# Mutational analysis of a minibinder against a SpoIIAA-like protein

The site on this SpoIIAA-like protein from Pseudomonadota is largely nonpolar, with aliphatic and aromatic side chains interspersed among glycines and a few charged groups. A binder has to cover that greasy surface while finding partners for the polar atoms it shields from water. All structures and binding effects described here come from computational prediction rather than measurement.

Target sequence: MHQFHPSADDVIAVTVEGQITSADLQALMDRIEQVLSRHPAMHMFIETRSLGTLELAGFGGHLARAIPLLKELRRFGRIAVVADQAWVRAGTRLESALLPFVSYRVYRPEQRDEALAWVTQG

Starting 68-residue minibinder: QKGLSEEELYEILRKIREKVAKAIINGDEEAMEEAKELAKEIDESIKIEEVDVPKAYNYFPFLPFFLV

Predicted structure:
Amino acid sequence: MHQFHPSADDVIAVTVEGQITSADLQALMDRIEQVLSRHPAMHMFIETRSLGTLELAGFGGHLARAIPLLKELRRFGRIAVVADQAWVRAGTRLESALLPFVSYRVYRPEQRDEALAWVTQG
Amino acid sequence: QKGLSEEELYEILRKIREKVAKAIINGDEEAMEEAKELAKEIDESIKIEEVDVPKAYNYFPFLPFFLV
């Protein structure tokens, strides 16, 4: 399940909770492409809650669509991850070490407002 | 035995991750195309409907985790 939140035109703010569905992945990818089509760079606030399972129907197509965006990593500015699950926070820290172009910060739920302030700094 | 088991899915994800890393670090366009072709194989062969997100993330931790 996903919910987009009101944000600046170059910021995507989204909450993902429970099962990650094919519709969730499609909606996020559509939004990323939309923002990148209108702005030279984008920023992301991603809140995750109680992530459980990933739906595999269409997942290969999603990956094939997402992989070319890795050539656009310099267009991703700040990414804030707010996560209630420790494995999400640990994985994001590892990922940030592998991707030096992207500015990651990892937050706990109590720091949600801090994360939003950082991502939207202009 | 046709179709992907959960373990076979994780092996494909690991291979995709390796090719993506080569593509990013070395500017290897061939590795990028190979990664896309491997990703498409998931849909052609998959028999399982879902996987646990923590397990899948161990094999493909790119950001944020399947959502990019």

Each mutant is made from, and compared with, the running best, which is initially the starting design.

1. P64I, in the binder's C-terminal loop, is predicted to improve binding. Proline only grazes the target, whereas isoleucine lies against target Trp87, Val88, Gly91 and Glu95 and makes a backbone hydrogen bond to Glu95. The gain plausibly reflects both added nonpolar surface and the backbone NH that proline lacks. This mutant becomes the running best.

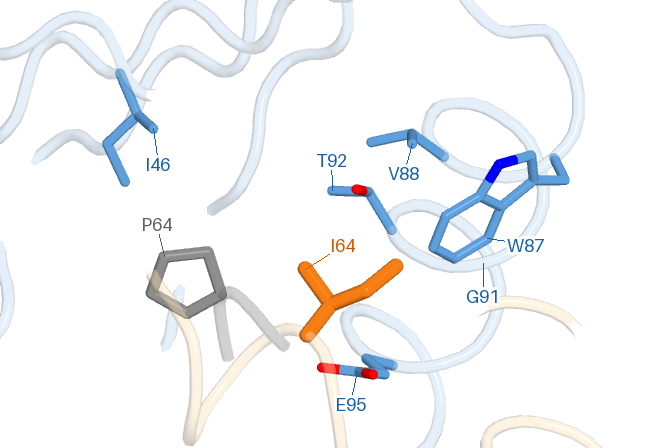
P64I near target Trp87, Val88, Gly91 and Glu95, with the old side chain gray, the new one orange and target residues blue. Dashes in these pictures mark polar contacts in a single prediction; a bond that most other predictions lack is treated as absent in the text.

2. I42A in helix 2 and E50I in the binder's strand together give a far poorer predicted binder and are discarded. Alanine loses the contacts with target Phe59 and Gly60, and isoleucine cannot reproduce glutamate's hydrogen bonds to target Gln19 and Thr53. Either loss could contribute.

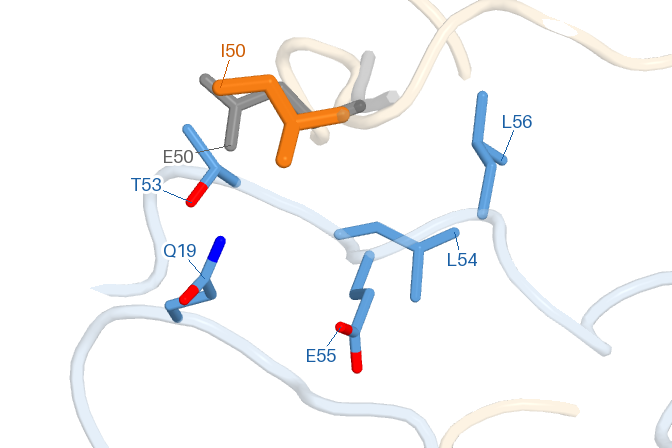
E50I beside target Gln19 and Thr53 through Leu56.

3. V20E in helix 1 and L67A near the C terminus leave predicted binding about the same. Binder Glu20 touches target Leu70 as valine did, while Ala67 gives up leucine's packing against target Ile20, Leu25, Leu54 and Phe59. The contacts do not explain why this costs so little. Neither mutation is kept.

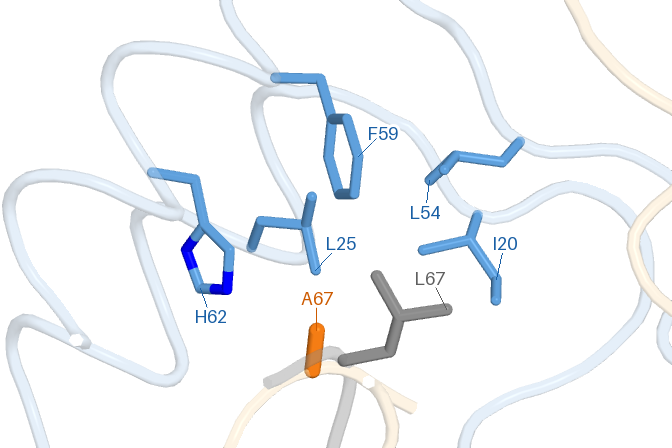
L67A among target Ile20, Leu25, Leu54, Phe59 and His62.

4. F65L, in the C-terminal loop, has little effect on the predicted stability of the complex. Leucine retains the contact with target Leu99 and the backbone hydrogen bond to Glu95, but no longer reaches Leu73 or Phe76. The aromatic ring thus appears dispensable in this design, and the running best is unchanged.

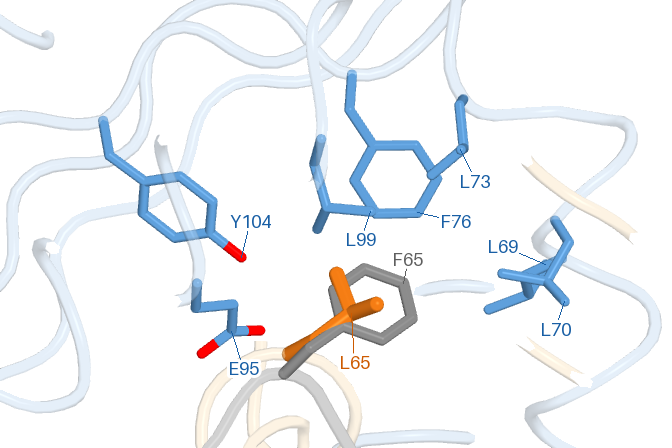
F65L with target Leu73, Phe76, Glu95 and Leu99.

5. D43L in helix 2 and I48L in the following loop are predicted to destabilize the complex and are dropped. Binder Asp43 hydrogen-bonds to the backbone of target Gly60 and Gly61, whereas Leu43 makes no lasting contact. Either residue at position 48 rests on target Leu56, so losing the aspartate is the likelier cause.

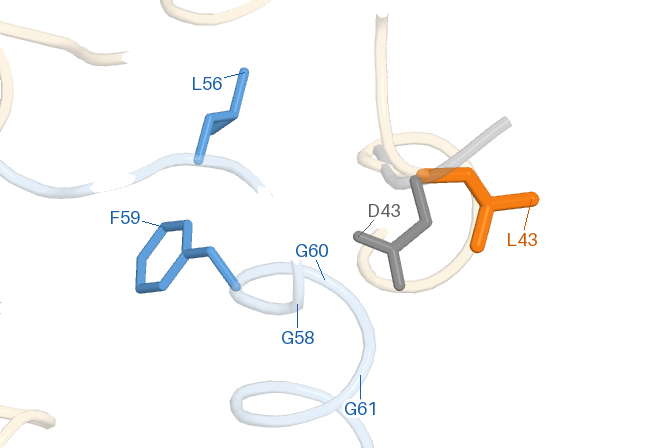
D43L beside target Gly58, Phe59, Gly60 and Gly61.

6. E50S, in the strand, yields a comparable predicted binder and is not adopted. The short serine loses the hydrogen bonds to target Gln19 and Thr53, which suggests that they add little. This shifts suspicion in mutant 2 toward I42A, although isoleucine at position 50 may carry its own penalty.

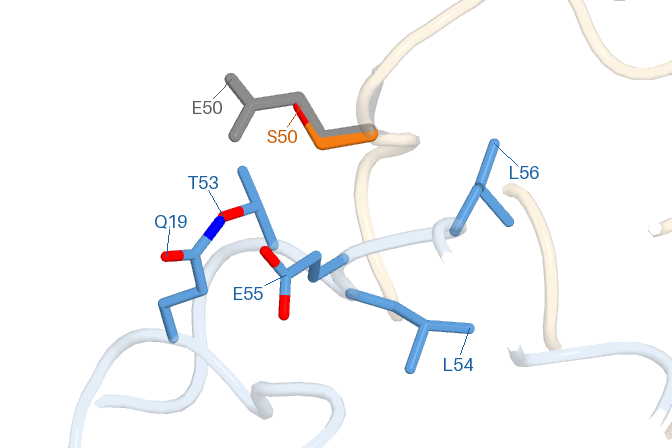
E50S next to target Gln19, Thr53 and Glu55.

7. E49M, just before the strand, and F65M in the C-terminal loop are predicted to impair binding. Binder Met49 preserves the backbone pairing with target Leu56. Binder Met65 still meets target Leu73 but loses Phe76 and Leu99. The tolerated leucine kept the Leu99 contact, so that loss may matter, though the two mutations cannot be separated. Both are set aside.

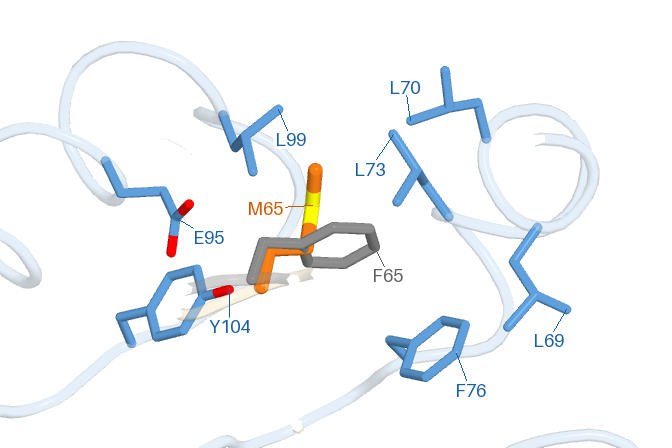
F65M with target Leu73, Phe76, Glu95 and Leu99.

8. I46V, in the loop after helix 2, and P54E in helix 3 are predicted to stabilize the complex, and both enter the running best. Valine largely withdraws from target Leu56, and glutamate lies against target Trp87 as proline did. Binder Val53 gains a contact with target Leu51, but these small changes offer no clear explanation.

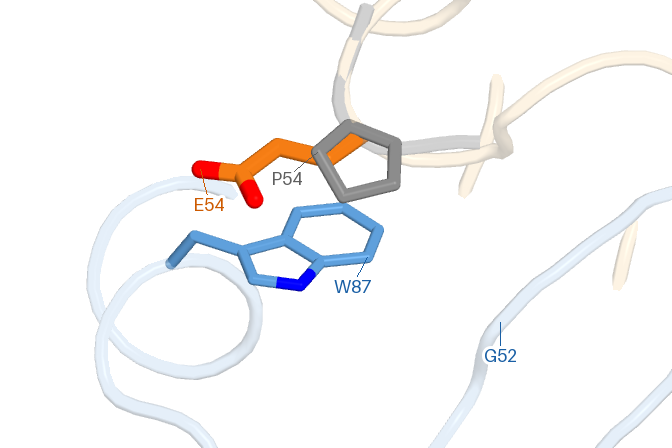
P54E near target Gly52 and Trp87.

9. L63R and F66L, both in the C-terminal loop, produce a better predicted binder and are carried forward. Binder Arg63 keeps the backbone hydrogen bond to target Glu95 and adds a salt bridge to it. Binder Leu66 settles on target Phe59, whereas phenylalanine touched target His62, Leu63, Ala66, Ile67 and Leu70. Pairing a charge beside a nonpolar surface is a plausible benefit, but repacking of the loop may also contribute.

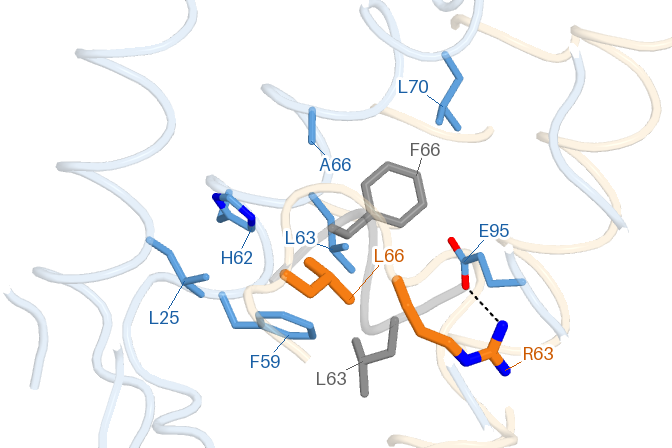
L63R and F66L with target Phe59, His62, Leu63, Leu70 and Glu95.

10. V20Y in helix 1 and M32W in helix 2 are predicted to impair binding severely. Tyrosine meets target Leu70 in place of Ile67, and tryptophan adds Leu70 to methionine's contacts with target Ile67 and Lys71. Binder Ile24 meanwhile loses target Leu70 and Lys71, suggesting that the large rings crowd out existing packing. The running best stands.

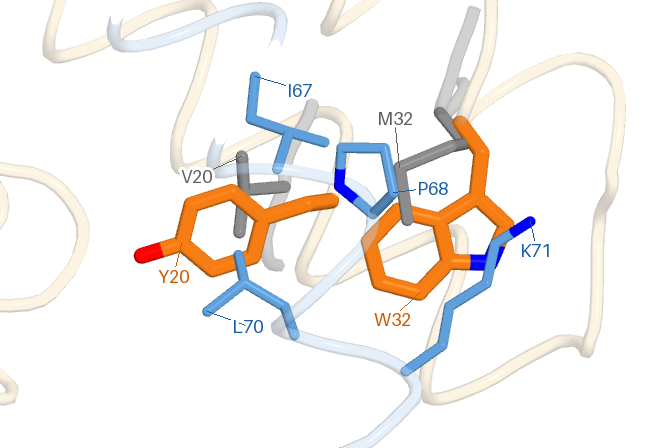
V20Y and M32W against target Ile67, Pro68, Leu70 and Lys71.

11. With I24Y in helix 1 and E50M in the strand, the predicted complex is much less stable, and the pair is rejected. Tyrosine trades target Leu70 and Lys71 for Leu73, Leu99, Phe101 and a hydrogen bond to the Leu98 backbone. Methionine touches target Thr53 without glutamate's hydrogen bonds. Since serine lost those bonds harmlessly, the bulky tyrosine is the stronger suspect.

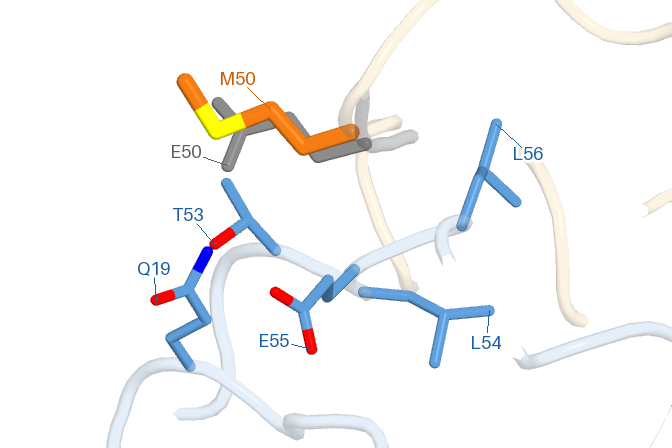
E50M alongside target Gln19 and Thr53 through Leu56.

12. F60R and F65M, in the C-terminal loop, are predicted to destabilize the complex greatly and are not retained. Arginine loses the contact with target Phe59 and finds no steady replacement. Binder Phe65, which in this running best sits among target Ile32, Ala66, Leu69 and Phe76, gives way to a methionine touching target Tyr104. Lost nonpolar packing at either position could account for the result.

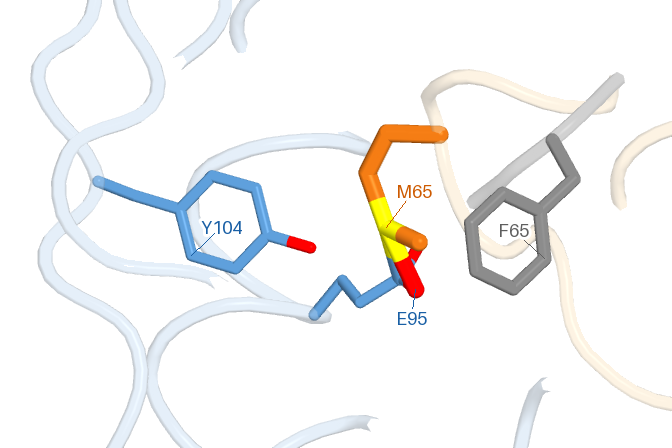
F65M near target Glu95 and Tyr104, with the old binder laid onto the new pose.

13. F60T and F62L, in the same loop, make a poorer predicted binder. Threonine only skims target Phe59. Leucine keeps target Leu70 and gains Leu99, but leaves Leu63, Ala66 and Ile67. The smaller side chains probably cover this target helix less completely, and both phenylalanines stay.

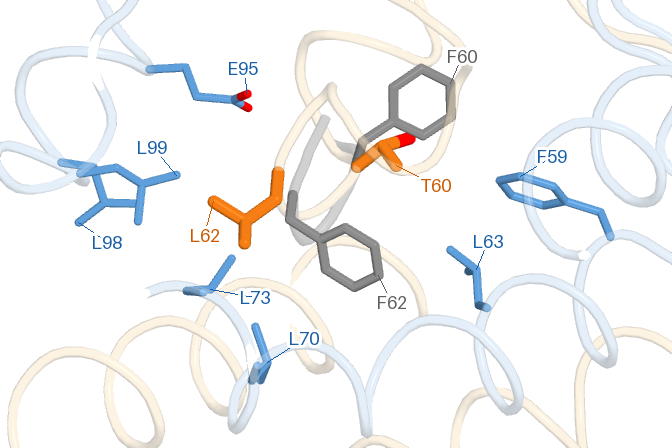
F60T and F62L with target Phe59, Leu63, Leu70 and Leu99.

14. E54P in helix 3 and R63L in the C-terminal loop, both returns to starting residues, are predicted to impair binding sharply. Position 54 still touches target Trp87, but leucine cannot form the salt bridge to target Glu95. This fits a role for the charge pair without excluding one for binder Glu54. Neither reversion is kept.

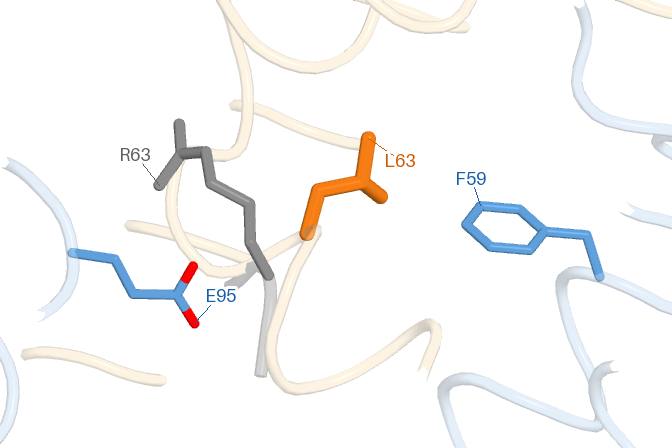
R63L near target Phe59 and Glu95.

15. L13V, in helix 1, gives a much poorer predicted binder and is discarded. Leucine only brushes target Phe59 and Leu63, and valine has no persistent contact, so direct packing explains little. Binder Phe62 loses target Leu63 and Ala66, and binder Tyr57 loses its hydrogen bond to target Gly91. The leucine may therefore support the fold that positions those residues.

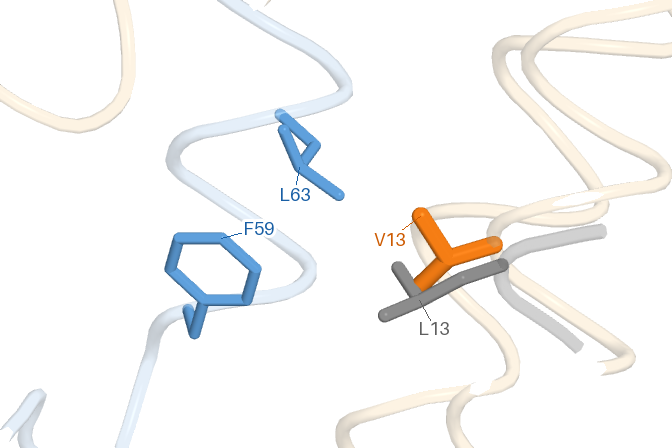
L13V with target Phe59 and Leu63.

16. D43V in helix 2 and L66F in the C-terminal loop are predicted to destabilize the complex markedly, leaving the running best in place. Valine touches target Gly60 but lacks aspartate's hydrogen bonds to the backbone of Phe59, Gly60 and Gly61. Phenylalanine keeps target Phe59 and adds His62 and Leu63. As in mutant 5, leaving that backbone without a polar partner is a plausible cause, though neither mutant isolates it.

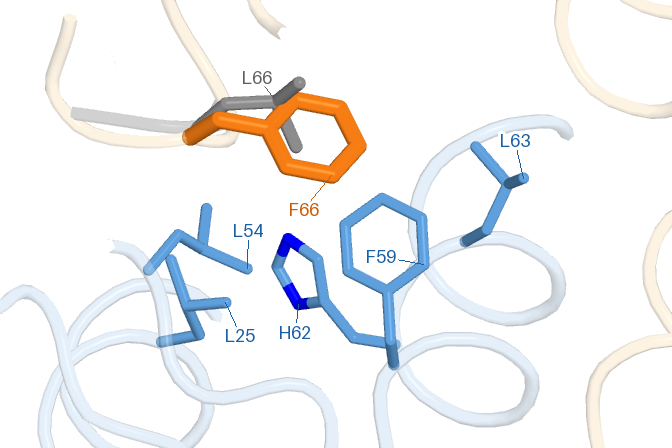
L66F among target Phe59, His62 and Leu63.

The overall best design is mutant 9, which carries I46V, P54E, L63R, P64I and F66L. It is a far better predicted binder than the starting design, and its interface is modelled with confidence.

Final sequence: QKGLSEEELYEILRKIREKVAKAIINGDEEAMEEAKELAKEIDESVKIEEVDVEKAYNYFPFRIFLLV

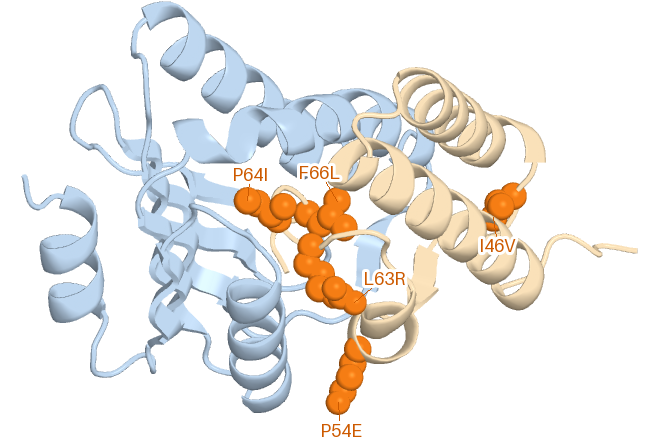
The final complex, with the target pale blue, the binder pale orange and side chains that differ from the start shown as orange spheres.

The predictions favor broad nonpolar coverage secured by a few polar anchors. In the binder's C-terminal loop, they prefer isoleucine to proline at position 64, the only gain traced to a single mutation. Paired mutations support phenylalanines at positions 60 and 62, leucine at 66, and arginine at 63 opposite target Glu95. They also support Asp43 facing the target's glycine-rich backbone, and the combination of binder Val46 and Glu54. The strand region pairs with target Leu54 and Leu56 through its backbone and tolerates serine at position 50.

On the binder's helices, the predictions favor keeping Leu13 and, less certainly, the moderately sized Val20, Ile24, Met32 and Ile42. The changes to avoid are shortening Leu13 and, on the evidence of paired mutations, making position 43 nonpolar, making position 60 polar, placing methionine at 65, or introducing large aromatic rings where the helices meet target Ile67, Leu70 and Lys71.